The target was a bacterial formate dehydrogenase, possibly represented here by only one domain. Its binding site was largely helical, combining nonpolar side chains with polar and acidic ones.

Target sequence: MSGAEPALTYEDEHLIAMAHQIAANMPVDQDVRERMAIHLRTFWTPVMRDRLGSLAIAHPEMVIDDVRDALQRANEGVRR

The binder was a nanobody with the starting sequence: EVQLVESGGGLVQAGGSLRLSCVASGITLSSHVLAWYRQPPGNERDWVATIHKDDTRYADSVKGRFTVSRDNAKNTLYLQMNSLEPEDTATYYCWDGNTGIWGQGTLVTVSS

Residues are numbered sequentially along each chain, not by an antibody scheme. All structures and binding effects came from computation, not experiment.

Initially, binder Val33 and His52 lay against target Ile64, while binder Val33, Gly97 and Asn98 met target His20. Binder Trp95 rested on target Glu13, Ile16 and Met62, and binder Arg57 formed a salt bridge with target Asp65. The nanobody's framework added Tyr37, Trp47 and Trp102. Each variant was compared with the parent sequence, meaning the best design up to that point.

## Variant 1

R57Y, W95Y and T99R were together predicted to diminish binding. In CDR2, Tyr57 lacked the charge that had paired with target Asp65, while in CDR3, Tyr95 offered target Ile16 and Met62 a smaller ring. No reliable complex emerged, so these explanations remained inferences.

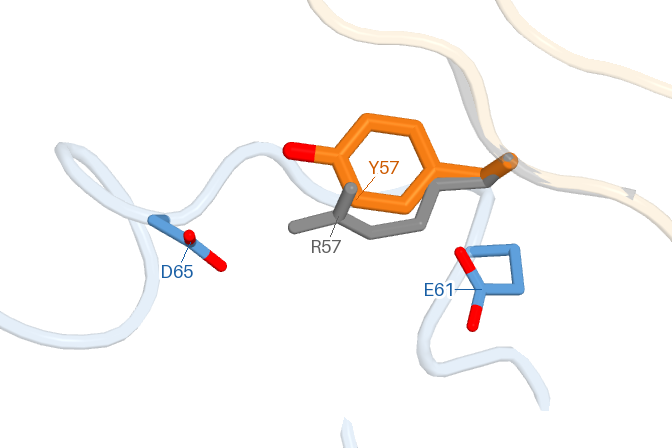
R57Y overlaid on the parent complex, with the old side chain gray, the new one orange, and target Glu61 and Asp65 blue. Each close-up shows one of several predicted models, with close polar atoms joined by dashes; the text counts only contacts that most of the models share.

## Variant 2

With T50Y, R57Q and N98D, predicted affinity decreased. The nanobody could not be placed with confidence. Glutamine could not preserve the salt bridge to target Asp65, and aspartate brought negative charge toward an already acidic site, either of which may have hurt.

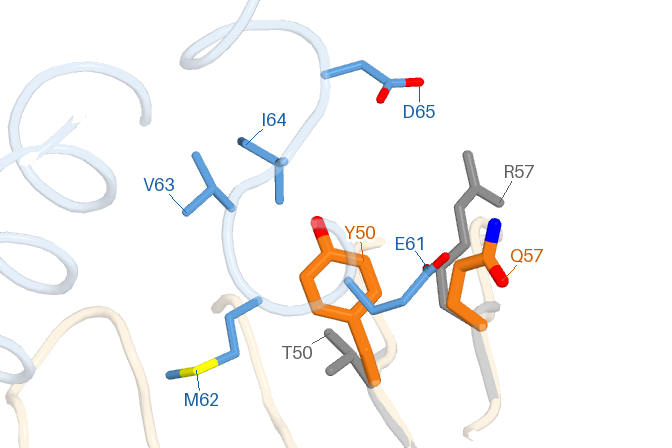
R57Q and T50Y overlaid on the parent complex near target Glu61, Met62 and Asp65.

## Variant 3

The predicted effect of K53V, R57K and G97N was negative. Binder Gly97 had hydrogen-bonded through its backbone to target His20, and adding a side chain may have disturbed that fit. Lys57 conserved the positive charge, but the variant's contacts were uncertain.

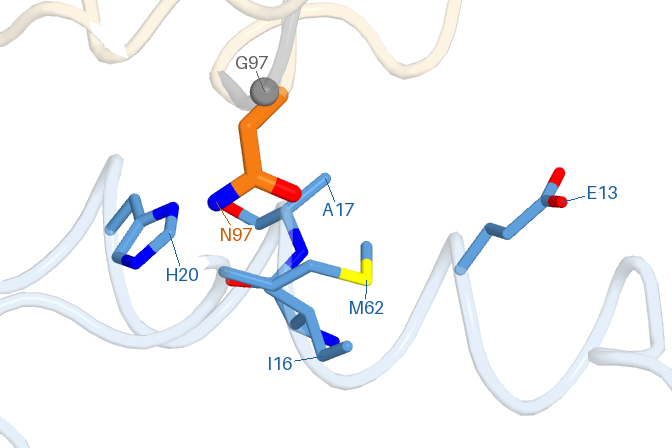
G97N superimposed on the parent complex beside target Ile16, His20 and Met62.

## Variant 4

N98T and T99A, both in CDR3, were predicted to boost binding greatly. Binder Asn98 had leaned on target His20 and hydrogen-bonded to Gln21; Thr98 packed against both, with a backbone hydrogen bond to Gln21. Position 99 still only grazed target Ala17, and binder Tyr37 lost its packing on target Met62. Compact, branched threonine may have fitted the helix better, although neither substitution was tested alone. This became the parent sequence.

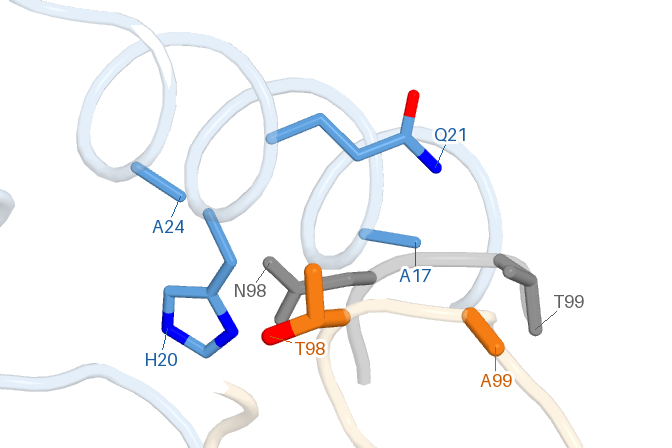
N98T and T99A beside target Ala17, His20, Gln21 and Ala24.

## Variant 5

H52L, A99V and G100V sharply reduced predicted binding. Binder His52 had brushed target Ile64, and CDR3 residues Ala99 and Gly100 had skimmed target Ala17. Two valines may have crowded that helix, but no dependable model showed it.

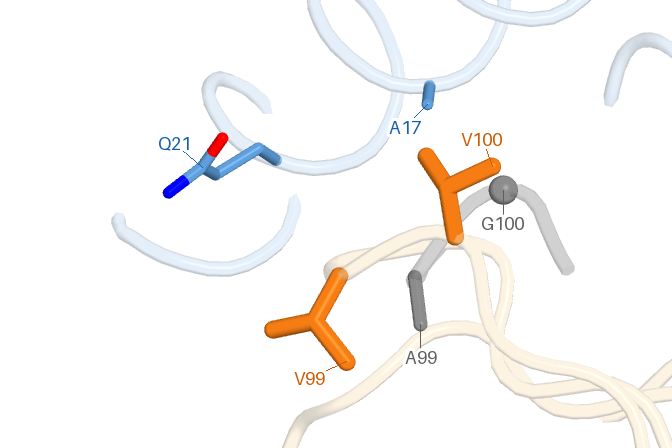
G100V and A99V near target Ala17 and Gln21.

## Variant 6

T50S, R57G and A99S were predicted to be very harmful. The binding orientation became uncertain. Glycine removed a positive charge near target Arg68 but also the salt bridge to target Asp65, plausibly a greater loss than the light contacts at binder positions 50 and 99.

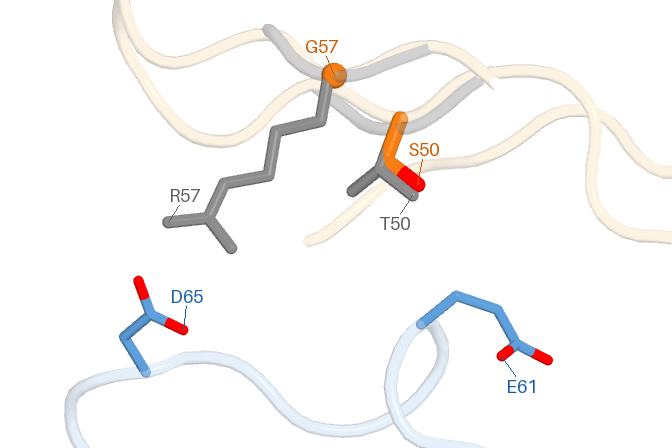
R57G and T50S overlaid on the parent complex near target Glu61 and Asp65.

## Variant 7

Predicted affinity fell steeply with T50N, H52F and G97F. No convincing complex was found. The two CDR2 residues had made only glancing contacts, whereas phenylalanine at 97 put a bulky ring where the binder's backbone had approached target His20, a possible source of crowding.

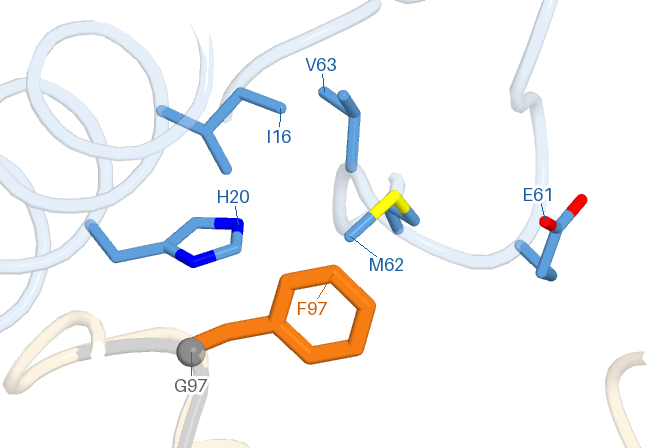
G97F superimposed on the parent complex among target Ile16, His20 and Met62.

## Variant 8

H52V, W95V and T98L had a strongly negative predicted effect. Valine probably could not span target Ile16 and Met62 as tryptophan had, and leucine offered a larger, wholly nonpolar group to target His20 and Gln21. The new contacts could not be established.

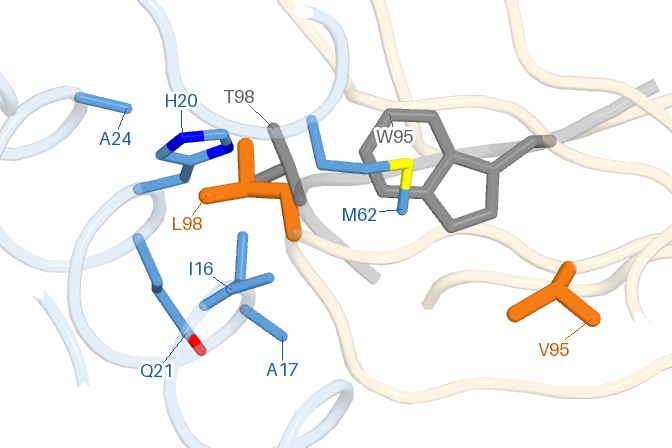
T98L and W95V with target Ile16, His20, Gln21 and Met62.

## Variant 9

W95Y and G100L were predicted to diminish binding greatly. Tyrosine kept an aromatic ring but had less surface for target Ile16 and Met62, while leucine added bulk beside target Ala17. Either might explain why the nanobody found no clear placement.

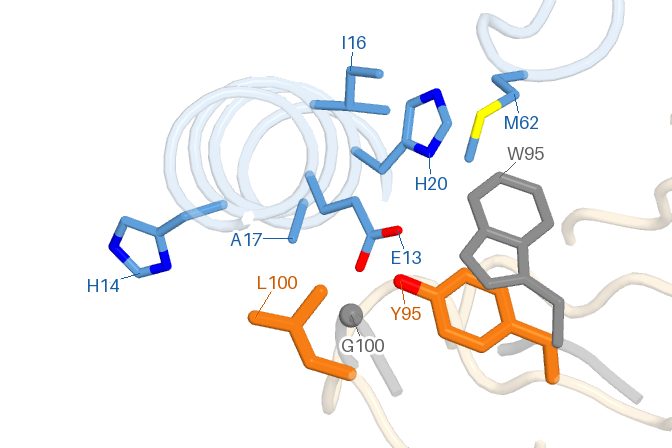
W95Y and G100L near target Ile16, Ala17 and Met62.

## Variant 10

With T50I, R57H and G100V, predicted binding was much reduced. Histidine, shorter than arginine and usually neutral, was probably a poor partner for target Asp65. The other substitutions added nonpolar bulk near target Glu61 and Ala17, and the interface was left unresolved.

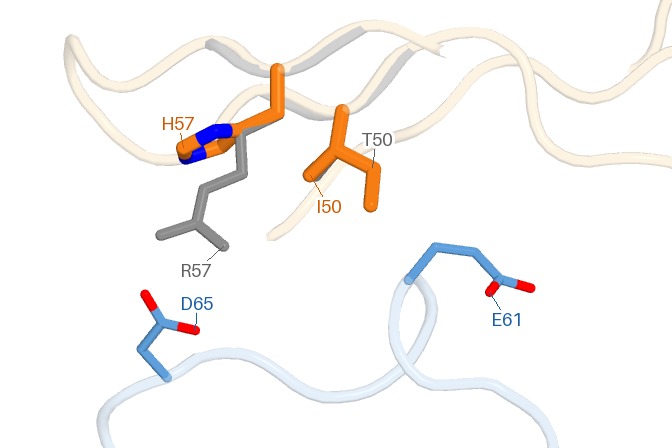
R57H and T50I overlaid on the parent complex beside target Glu61 and Asp65.

## Variant 11

V33L, T98S and G100V were predicted to be highly harmful. In CDR1, Val33 had fitted against target His20 and Ile64, where leucine may have been too long. Ser98 also lacked threonine's methyl group for packing. No trustworthy structure distinguished these possibilities from crowding at binder position 100.

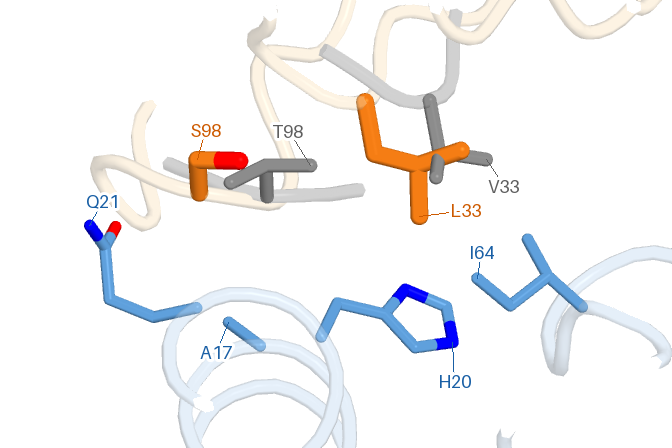
V33L and T98S beside target His20, Gln21 and Ile64.

## Variant 12

Predicted affinity decreased markedly with V33L and T98G. Both substitutions altered side chains that had rested on target His20, lengthening one and deleting the other. Packing around that histidine may have suffered, although the modelled arrangement was unreliable.

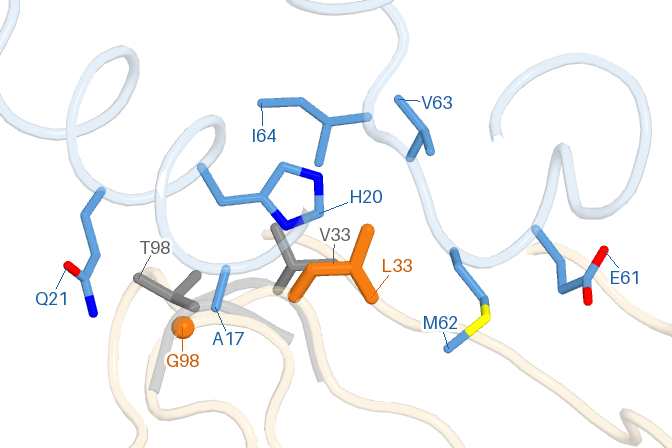
V33L and T98G with target His20, Gln21 and Ile64.

## Variant 13

With S30K, K53R and R57K, predicted affinity increased. In CDR2, Lys57 kept the salt bridge to target Asp65 without arginine's close approach to target Arg68, possibly easing repulsion. Binder Arg53 lightly touched target Ala23 and Val28, where lysine had made no lasting contact. Position 30 in CDR1 still had no stable partner. The contributions could not be separated, and all three substitutions entered the parent sequence.

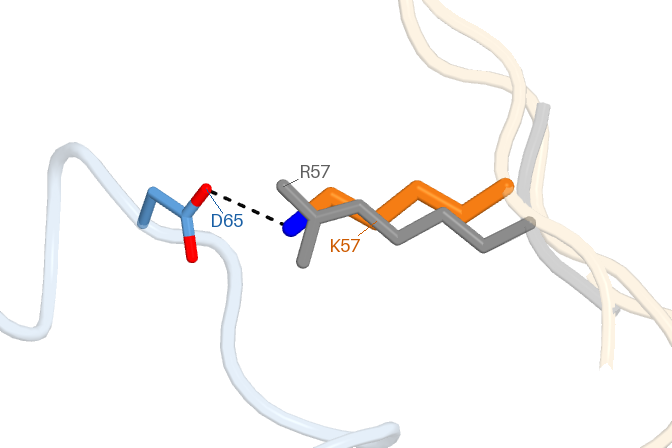
R57K beside target Asp65.

## Variant 14

S31I, H52Y and T98N reduced predicted binding. Binder Ile31 packed more fully on target Ala24, and Tyr52 retained contact with target Ile64. Binder Asn98 hydrogen-bonded to target Gln21 and the His20 backbone, but lost threonine's packing against Gln21. That loss may have mattered, though the contacts did not clearly explain the result.

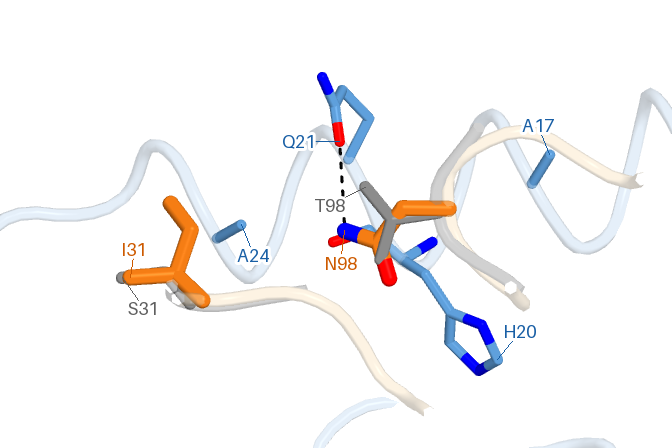
T98N and S31I near target His20, Gln21 and Ala24.

## Variant 15

The predicted effect of W95I and G97T was severely negative. These CDR3 substitutions removed the broad ring covering target Ile16 and Met62 and put a branched residue beside target His20. Lost packing or backbone strain could account for the absence of a well-defined complex.

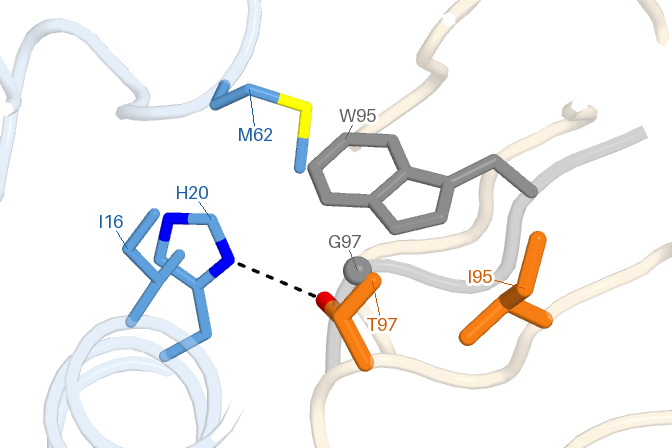
G97T and W95I with target Ile16, His20 and Met62.

## Variant 16

S31K, H32N and D54S improved predicted binding. In CDR1, Lys31 packed against target Ala24, which serine had only grazed, presumably using its long hydrocarbon stem. Binder Asn32 gained a faint contact with the same alanine. Position 54 in CDR2 had no consistent contact before or after, though losing its negative charge may have suited the acidic site. The three were carried forward together in the parent sequence.

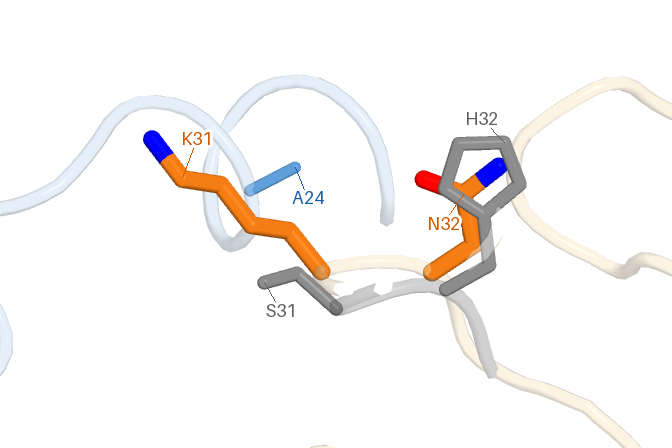
S31K and H32N beside target Ala24.

## Variant 17

G97A and G100S were predicted to be harmful. Binder Ala97 kept the backbone hydrogen bond to target His20, and Ser100 brushed target Glu13 and His14 as well as Ala17. Binder Tyr37 and Trp95 gained packing on target Met62 and Glu13, respectively, but binder Lys57 now lay near target Arg68. Repulsion or lost glycine flexibility may have outweighed the added contacts.

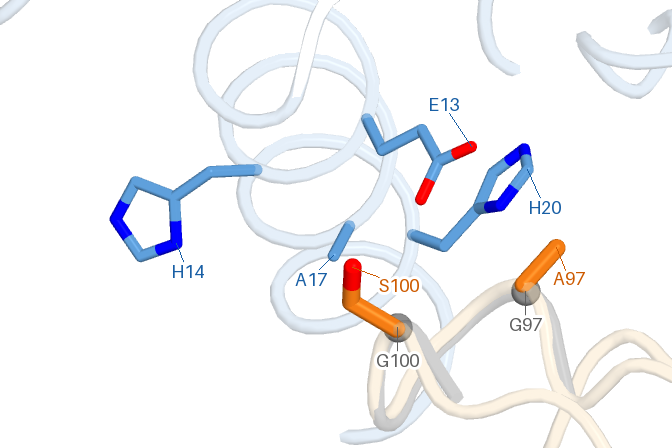
G97A and G100S near target Glu13, His14, Ala17 and His20.

## Variant 18

Predicted binding dropped greatly with N32M, V33L and H52F. Larger, nonpolar side chains replaced those facing target Ala24, His20 and Ile64, and no credible complex resulted. Every variant containing binder Leu33 fared badly, suggesting limited room, although that substitution never appeared alone.

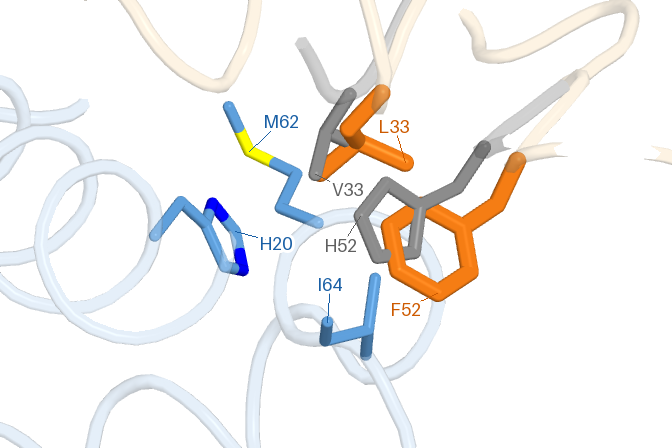
V33L and H52F with target His20, Met62 and Ile64.

## Variant 19

K31Y, G97R and G100F were predicted to diminish binding severely. Tyrosine replaced the lysine lying on target Ala24, and large side chains replaced both CDR3 glycines facing target Ala17 and His20. Crowding was a likely cause, but the bound geometry remained uncertain.

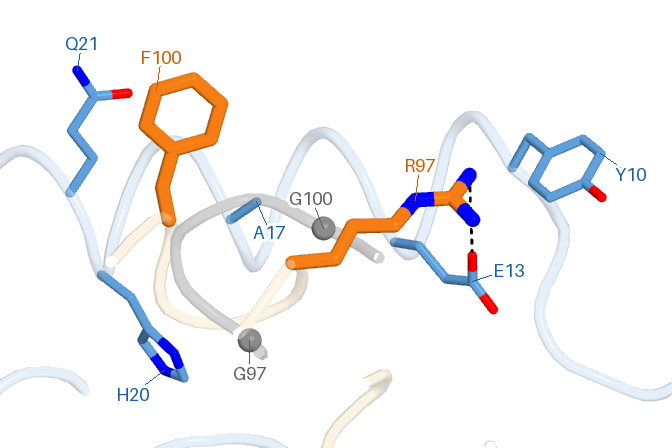
G97R and G100F near target Glu13, Ala17 and His20.

## The resulting interface

Variant 16 was the best design overall, with predicted binding far improved over the start. It carried S30K, S31K, H32N, K53R, D54S, R57K, N98T and T99A.

Final sequence: EVQLVESGGGLVQAGGSLRLSCVASGITLKKNVLAWYRQPPGNERDWVATIHRSDTKYADSVKGRFTVSRDNAKNTLYLQMNSLEPEDTATYYCWDGTAGIWGQGTLVTVSS

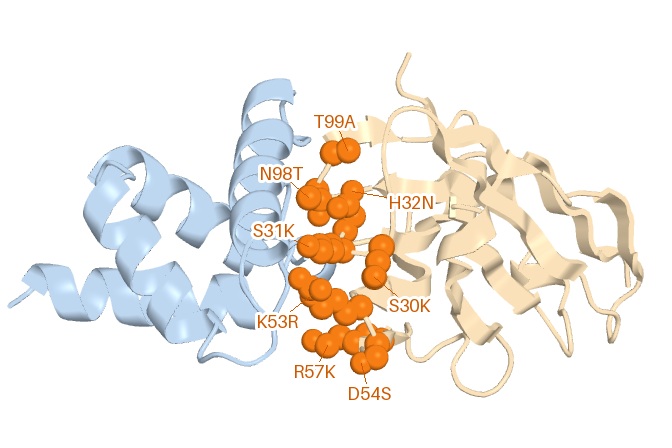
The final complex, with the target pale blue, the binder pale orange and the substituted side chains as orange spheres.

The predictions favored a close fit around target His20, supplied by a compact valine at binder position 33, glycine at 97 and threonine at 98, which also engaged target Gln21. The broad ring of binder Trp95 covered target Ile16 and Met62. In the framework, Tyr37 and Trp47 rested on target Glu61, and Trp102 hydrogen-bonded to target Glu13.

Around this core, the models preferred long, positive side chains: binder Lys57 paired with target Asp65, while binder Lys31 and Arg53 packed against target Ala24 and Val28, respectively. They disfavored variants that removed the charge at binder position 57, shrank Trp95, lengthened Val33 or replaced Gly97 or Gly100. Because substitutions always came in groups, these preferences were patterns across variants rather than isolated effects.